Side-chain substitutions in a nanobody against a YtkA-like domain-containing protein

The binder covers a patch of strands and adjoining loops on a YtkA-like domain-containing protein from Stappiaceae, where acidic residues lie alongside hydrophobic side chains and exposed backbone. All structures and binding effects described here are computed predictions, not experimental measurements.

Target sequence: MTGNIAKAICFVAVTPFLSAAPAFADCGDETGLLIKGDTAVLHATPPPSALEVGEPFALTLEICEAAAGMEVIRLNARMPAHGHGMNYEPELSRLDDGRYLAEGMLLHMPGEWEFVVDVRSSDQSERLTAAVDLKP

Starting nanobody: QGQLVESGGGLVQPGGSLRLSCADAGDISKNNVMAWYRQAPGKERELVARIYTKHVAKYADFVKGRFTISRDNAKSTLYLQMNSLKPEDTAMYYCARLDYSLYAPRKSYWGQGTRVTVSA

The predicted pose of the binder on its target:
């Protein structure tokens, strides 16, 4: 009885695929919100848990595009359909890596909200907005 | 309907120009980004250009100033002006809308594509 066999040595080479990144990176992660104005673009990263009516939360902001020297000077939220906003301002601070942290955000009713970010340099300013829907 | 419809592709000689259009029957909202991608035969789909606002756009390195992305919000239309075309630009070109969401992964919507052929 004959078995003809070519010994095929299968080895599994696990090589990481090094692909060239594009010349430009996306603004922020795939999760999170873009906050856009006329010439400035920011990315907002929420906390890990979902937003809830009446529960304080924080946002981390990253400037992706802006004129030189632009800094975030204010973050707020408003309900355009109701003409209302938050009853107080969140605490805004700049982190060591150049990101911003807005703490004490609180949306007191469900519905359509709009985050509003003001950025400014010595000789220009811009208002950026993004819509978010807050479920009951 | 939230459909993307590309047009403007065709056959052109090297050094020629084409203008691609993408009609977005859906709402071009503040929370999205529009882009052009391309896919040549046997290759993976690759980003060509991305527009965040009418004044903020980014391009892949291979574009080297030859292409310009723009949008006309009144017509709900995205454009790609392609100049100085080369044979390696031959591909199917896709319009895309990238919808950002606070807690869900970014969602991509694609058109059916328009073919660009650059041949001597």
């Amino acid at each position: 009885m004959t078995g003809n066999i070519a010994k095929a040595i299968c080895f599994v080479a696990v090589t990481p695929f090094l692909s060239a990144a594009p010349a430009f990176a996306d603004c922020g992660d795939e999760t999170g919100l873009l906050i856009k104005g006329d010439t400035a673009v920011l990315h907002a990263t929420p906390p890990p848990s979902a937003l809830e009516v009446g529960e304080p939360f924080a946002l981390t902001l990253e400037i992706c595009e802006a004129a030189a020297g632009m800094e975030v000077i204010r973050l707020n939220a408003r309900m355009p359909a109701h003409g209302h906003g938050m009853n107080y301002e969140p605490e805004l601070s700049r982190l060591d890596d150049g990101r911003y942290l807005a703490e004490g955000m609180l949306l007191h009713m469900p519905g359509e909200w709009e985050f509003v970010v003001d950025v400014r340099s010595s000789d220009q300013s811009e208002r950026l907005t993004a819509a978010v829907d807050l479920k009951p | 309907q939230g459909q993307l419809v590309e047009s403007g592709g065709g056959l052109v000689q090297p050094g020629g120009s084409l203008r691609l259009s993408c009609a977005d029957a859906g709402d071009i909202s503040k929370n999205n980004v529009m882009a052009w991608y391309r896919q040549a035969p046997g290759k993976e789909r690759e980003l060509v250009a991305r527009i965040y606002t009418k004044h903020v756009a980014k391009y892949a390195d291979f574009v080297k100033g030859r292409f310009t992305i723009s949008r006309d919000n009144a017509k709900s239309t995205l454009y790609l002006q392609m100049n100085s075309l080369k044979p390696e630009d031959t591909a199917m070109y896709y319009c895309a809308r990238l919808d950002y969401s606070l807690y869900a992964p970014r969602k991509s919507y694609w058109g059916q594509g328009t073919r660009v052929t650059v041949s001597a």

Numbering is sequential along each chain rather than by an antibody scheme. Residues belong to the binder unless labelled as the target's.

With Lys58→Asn/Leu102→Ile/Ala104→Gly, the binder is predicted to bind more tightly than the starting design. In CDR2, Asn58 replaces a salt bridge to target Glu65 with a hydrogen bond and packing. In CDR3, Ile102 keeps target Pro46 and Leu51 and adds target Leu33, while Gly104 grazes target Glu30 and Thr31. The pose shifts, and no substitution can be credited alone. All three are carried forward.

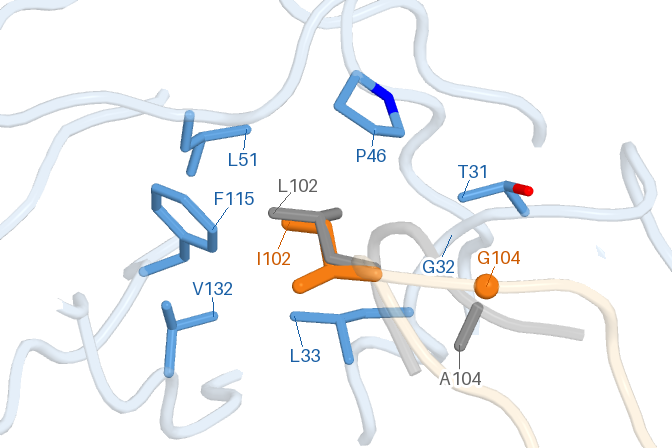
Leu102→Ile/Ala104→Gly near target Thr31, Leu33, Pro46 and Leu51, with old side chains gray, new ones orange and target residues blue. Throughout, dashed lines are the polar contacts of just the one model drawn; some don't hold up in repeat predictions, and the text doesn't count them.

The Arg50→Phe candidate has far lower predicted affinity than the best design so far. Arg50, in CDR2, hydrogen-bonds to the backbone of target Ala25, whereas the candidate has no reliable pose. Phenylalanine cannot donate that bond, which may explain the loss.

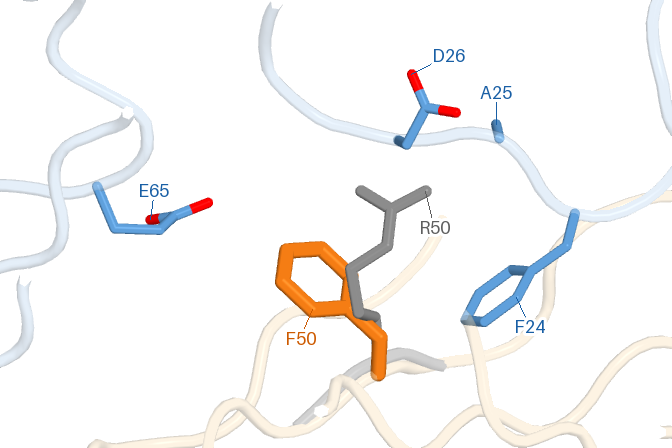
Arg50→Phe, overlaid on the earlier pose, near target Phe24, Ala25 and Asp26.

Grafting Arg97→Lys onto the best design so far greatly loosens its modelled grip. Arg97, in CDR3, only brushes target Phe24, yet the lysine candidate cannot be placed with confidence. Charge is conserved, and the contacts do not explain the result.

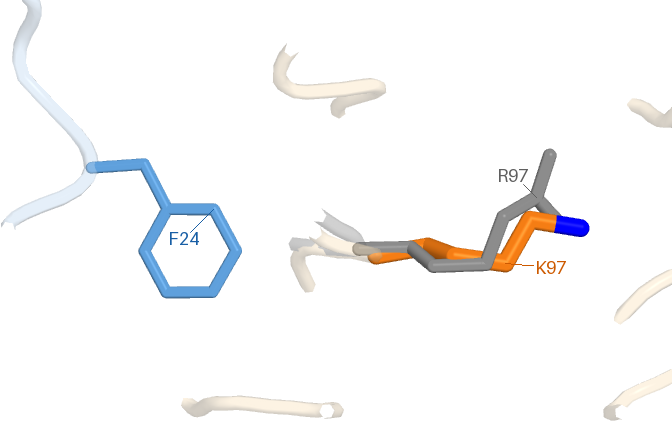
Arg97→Lys, overlaid on the earlier pose, near target Phe24.

Tyr52→Arg is expected to leave the binder much less able to bind. Tyr52, in CDR2, rests against target Val41 and Glu65 and makes a backbone hydrogen bond to target Lys36. No dependable pose emerges with arginine, whose flexible, charged chain probably replaces the ring poorly.

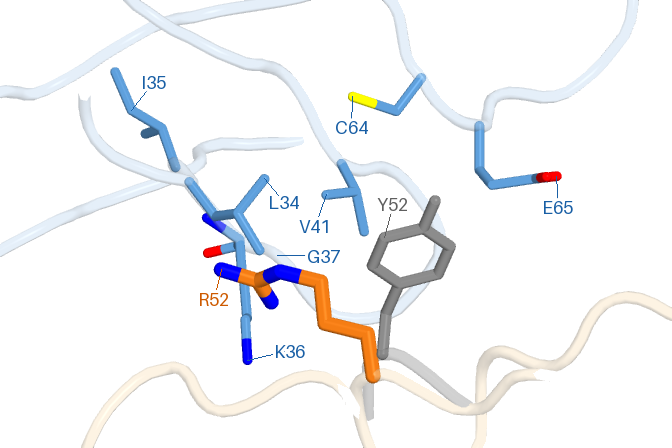
Tyr52→Arg, overlaid on the earlier pose, near target Lys36, Val41 and Glu65.

Built from the best design so far, Val33→Tyr/Thr53→Ser/Arg106→Asn is predicted to be by far the weaker binder. Beforehand, Val33 touches target Phe24 and Thr53 touches target Lys36, while Arg106 pairs with target Asp26 and hydrogen-bonds along the target backbone from Cys27 to Glu30. The candidate's placement is uncertain. Losing the arginine network is a plausible cause, but the three effects cannot be separated.

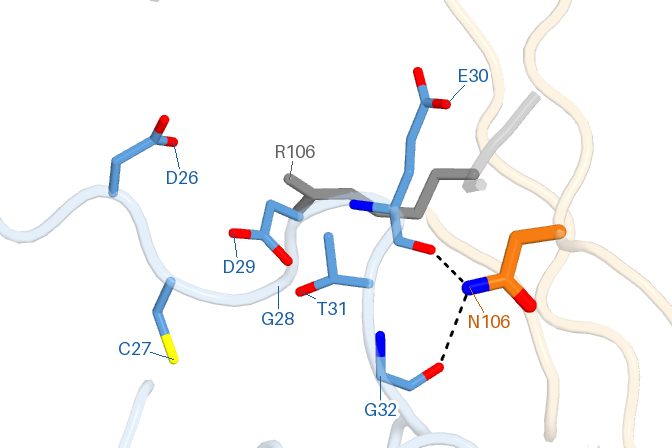
Arg106→Asn beside the target segment from Asp26 to Gly32.

With Lys30→His/Asn32→Leu/Tyr100→Trp, modelled binding is much less tight. Lys30 and Asn32, in CDR1, make backbone hydrogen bonds to target Lys36. Tyr100, in CDR3, bonds to the backbone of target Cys27 and lies against target Leu34 and His43. The candidate has no well-defined pose. Tryptophan's bulk and lack of a hydroxyl may contribute, as may either CDR1 substitution.

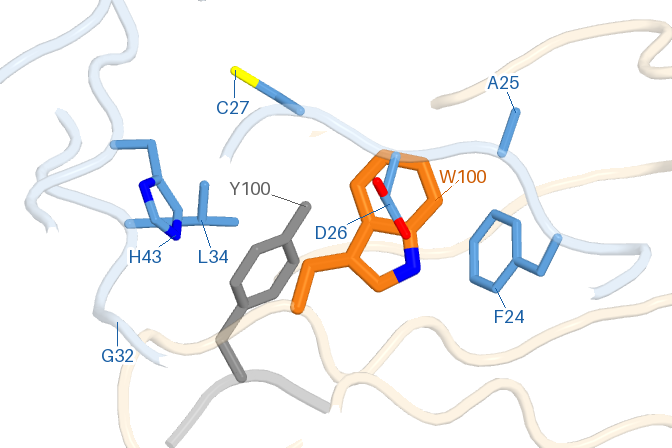
Tyr100→Trp, overlaid on the earlier pose, near target Cys27, Leu34 and His43.

For Ser108→Gly, computed affinity is far below that of the best design so far. Ser108, in CDR3, has no persistent target contact, so lost contacts cannot explain why the pose becomes uncertain. Glycine might make the loop too flexible.

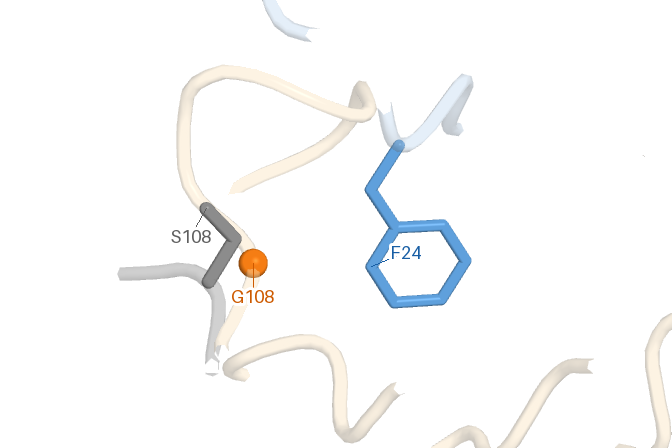
Ser108→Gly, overlaid on the earlier pose, with target Phe24.

Introducing Ile102→Phe into the best design so far improves its predicted grip. Phenylalanine retains isoleucine's contacts with target Leu33, Pro46 and Leu51, reaches target Phe115 and Val132, and adds packing and a backbone hydrogen bond with target Gly32. The larger ring seems to fill a hydrophobic pocket more completely. Elsewhere, target Asp26 gains hydrogen bonds with Tyr52 and Arg106 but loses its salt bridge to the latter. Phe102 is carried forward.

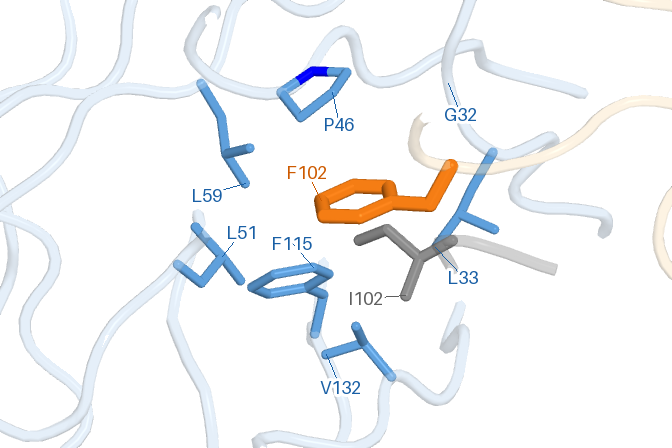
Ile102→Phe among target Leu33, Pro46, Leu51, Phe115 and Val132.

Phe102→Thr is predicted to leave the binder far less able to bind. The ring that reaches target Phe115 and Val132 is gone, and no reliable pose remains. Threonine is probably too small and polar for this pocket.

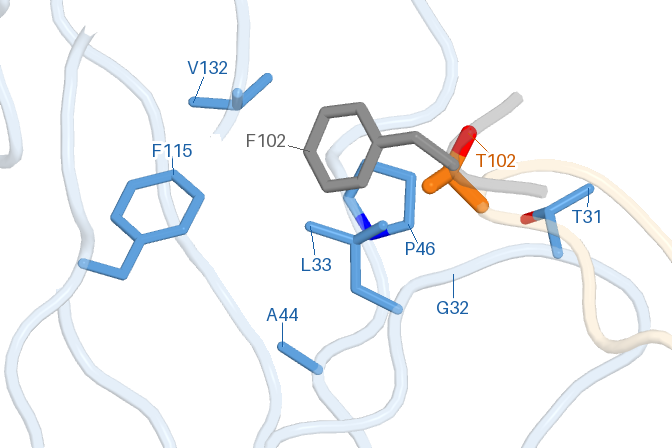
Phe102→Thr, overlaid on the earlier pose, near target Leu33, Pro46, Phe115 and Val132.

The Tyr103→Ser candidate, made from the best design so far, is computed to be much the weaker binder. Tyr103, in CDR3, lies along target Pro46, Ser49, Ala50 and Leu51, hydrogen-bonding to that loop's backbone. Serine makes no lasting contact, presumably because its hydroxyl cannot reach as far. The binder shifts, and Val33, Ala35 and Tyr37 lose target Phe24.

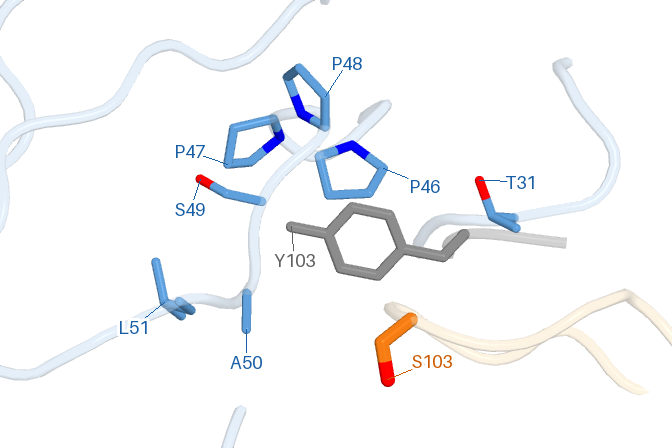
Tyr103→Ser beside the target loop from Pro46 to Leu51.

With Tyr52→Val, the binder is expected to bind far less tightly. Valine keeps the backbone bond to target Lys36 and contact with target Val41, but loses target Asp26, Leu34 and Glu65. The pose moves, rearranging contacts around target Phe24. Together with the arginine result, this suggests that neither length nor hydrophobicity alone replaces tyrosine.

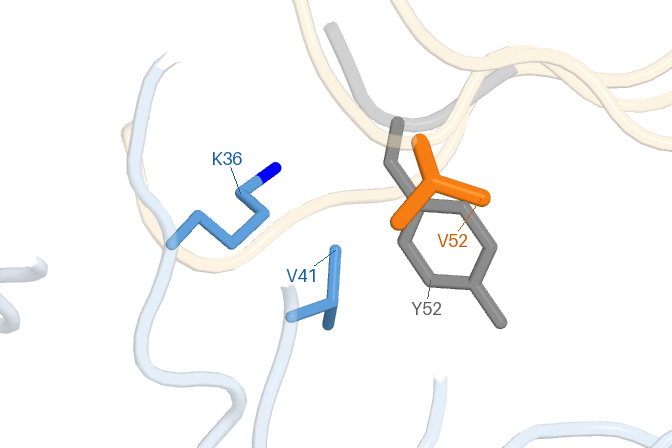
Tyr52→Val near target Lys36 and Val41, with the old binder overlaid on the new pose.

The Arg50→Gln candidate has much lower modelled affinity than the best design so far. Arg50 at this stage forms a salt bridge with target Asp26, whereas glutamine merely grazes target Ala25. The pose changes, and Tyr52 also loses target Asp26. Like phenylalanine, glutamine lacks the reach and positive charge that appear to suit this acidic loop.

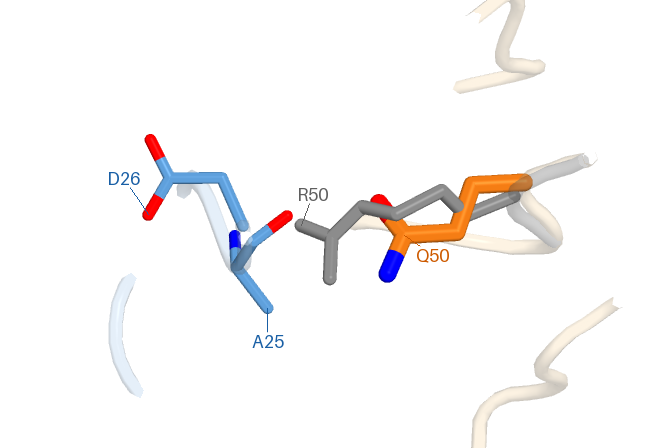
Arg50→Gln near target Ala25 and Asp26, with the old binder overlaid on the new pose.

Placing Phe102→Gln in the best design so far sharply loosens its predicted grip. The ring's packing against target Leu33, Leu51, Phe115 and Val132 gives way to an uncertain pose. Glutamine is longer than threonine, but its polar amide is probably also a poor match for these nonpolar walls.

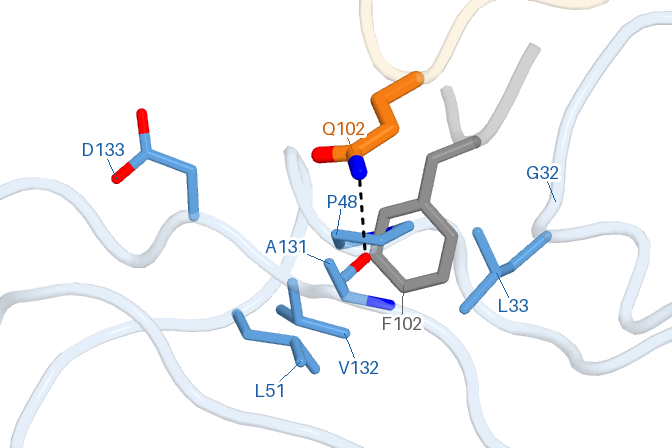
Phe102→Gln near target Leu33, Leu51 and Val132.

Met34→Lys is expected to leave the binder better able to bind. Met34, in CDR1, has no stable target contact, and lysine only skims target Phe24. Elsewhere, Asn31 gains contact with target Leu34 and Thr53 bonds to the backbone of target Gly37. Arg106 gains a salt bridge to target Glu30 while losing its bond to target Asp29. Lysine's own contacts do not explain the gain, which may be indirect. Lys34 is carried forward.

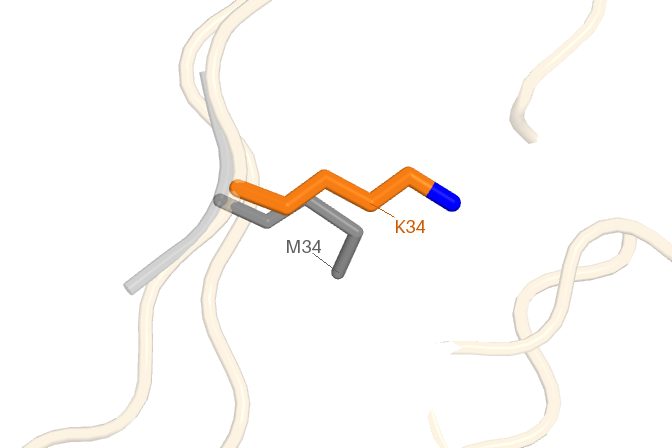
Met34→Lys, with no target residue close enough to be drawn.

Derived from the best design so far, Tyr100→Asn is predicted to be a far weaker binder. Tyrosine hydrogen-bonds to target Asp26 and Cys27 and rests on target Leu34 and His43. Of these, asparagine keeps only target Leu34, adding a bond to its backbone. The pose shifts, and Lys30 and Asn31 lose hydrogen bonds. The shorter side chain apparently cannot bridge the target's loop and strands.

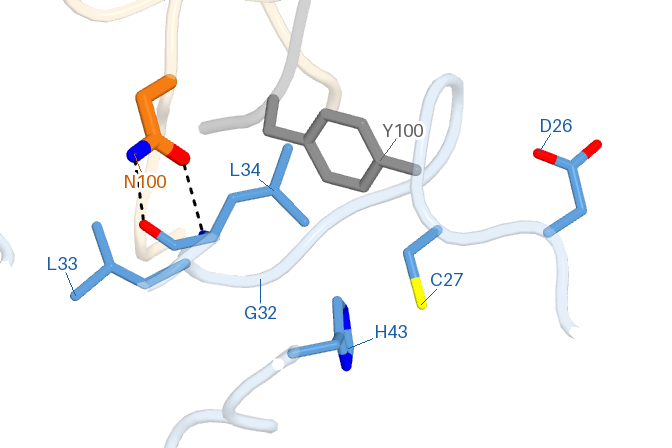
Tyr100→Asn near target Asp26, Cys27, Leu34 and His43.

With Ser101→Tyr, the binder is predicted to bind about as tightly. Either residue at this CDR3 position makes a backbone-to-backbone hydrogen bond with target Gly32, although Phe102 no longer packs against that glycine. A main-chain contact plausibly tolerates the larger side chain. Ser101 is retained.

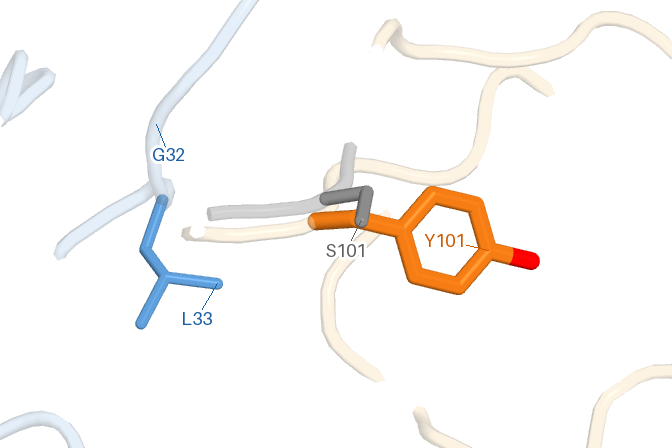
Ser101→Tyr beside target Gly32 and Leu33.

For Ser101→Pro, computed affinity is far lower than for the best design so far. The hydrogen bond to target Gly32 gives way to a marginal contact. Target Asp26 loses its bonds to Arg50 and Tyr52, though it gains a salt bridge with Arg106. Unlike serine and tyrosine, proline lacks a backbone NH and constrains the loop, which probably accounts for the difference.

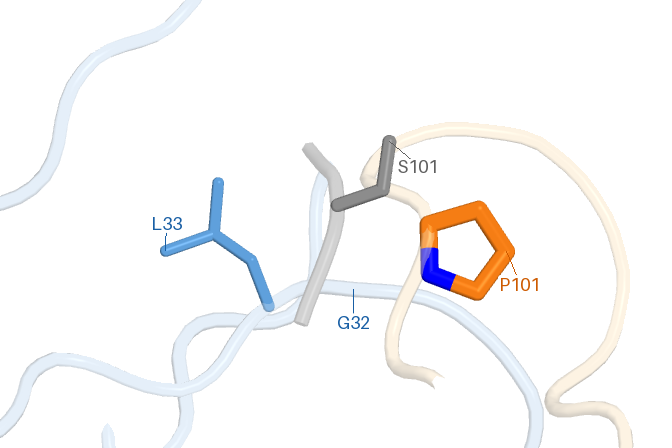
Ser101→Pro beside target Gly32 and Leu33.

Grafting Arg106→His onto the best design so far greatly weakens its modelled grip. Arg106, in CDR3, bonds to the backbone of target Asp26, Cys27 and Gly28 and holds target Glu30 through both backbone and charge. The histidine candidate cannot be placed reliably. A shorter, mostly neutral side chain is unlikely to sustain that network.

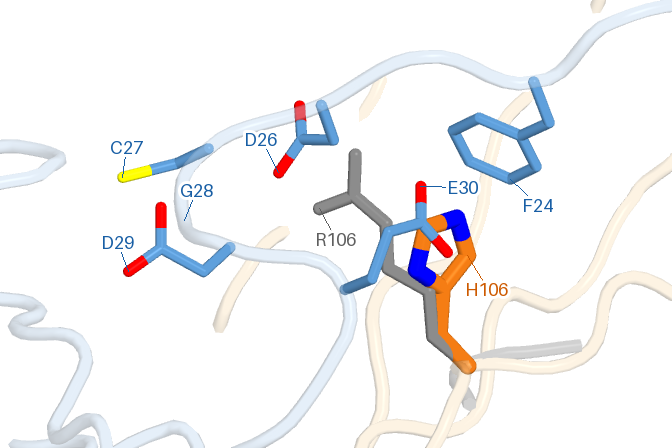
Arg106→His, overlaid on the earlier pose, beside the target segment from Asp26 to Glu30.

The top-ranked design carries Met34→Lys/Lys58→Asn/Leu102→Phe/Ala104→Gly. It is predicted to bind far better than the starting nanobody, and its interface is modelled with confidence.

Final nanobody: QGQLVESGGGLVQPGGSLRLSCADAGDISKNNVKAWYRQAPGKERELVARIYTKHVANYADFVKGRFTISRDNAKSTLYLQMNSLKPEDTAMYYCARLDYSFYGPRKSYWGQGTRVTVSA

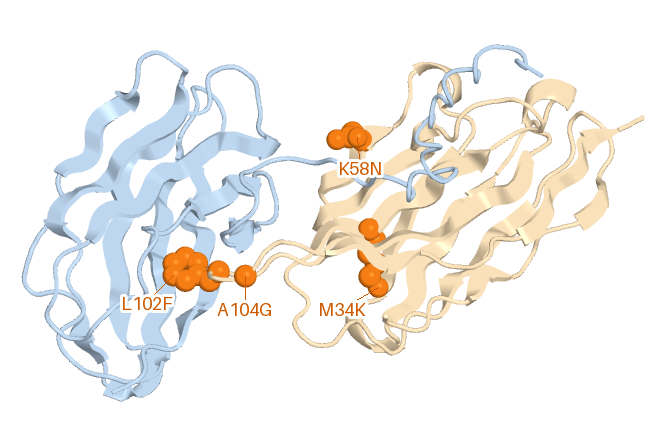
The final complex, with the target pale blue, the binder pale orange and side chains that differ from the start as orange spheres.

Against this target, the predictions favor a large hydrophobic ring at binder position 102, in the pocket lined by target Leu33, Pro46, Leu51, Leu59, Phe115 and Val132. They favor tyrosines at 52, 100 and 103, which combine packing with hydrogen bonds, and arginines at 50 and 106, facing the acidic target loop from Asp26 to Glu30. Position 101 accepts serine or tyrosine, both of which preserve its backbone bond. In the final model, Val33, Ala35, Tyr37, Ala96, Leu98 and Trp110 also surround target Phe24. Lys34 is preferred to methionine, while Asn58 and Gly104 are supported only as part of a combination.

The predictions argue against polar residues at 102, shortening the interface tyrosines, arginine at 52, removing the charge at 50 or 106, and proline at 101. They also favor keeping Arg97 and Ser108, since a position with little target contact is not necessarily free to change.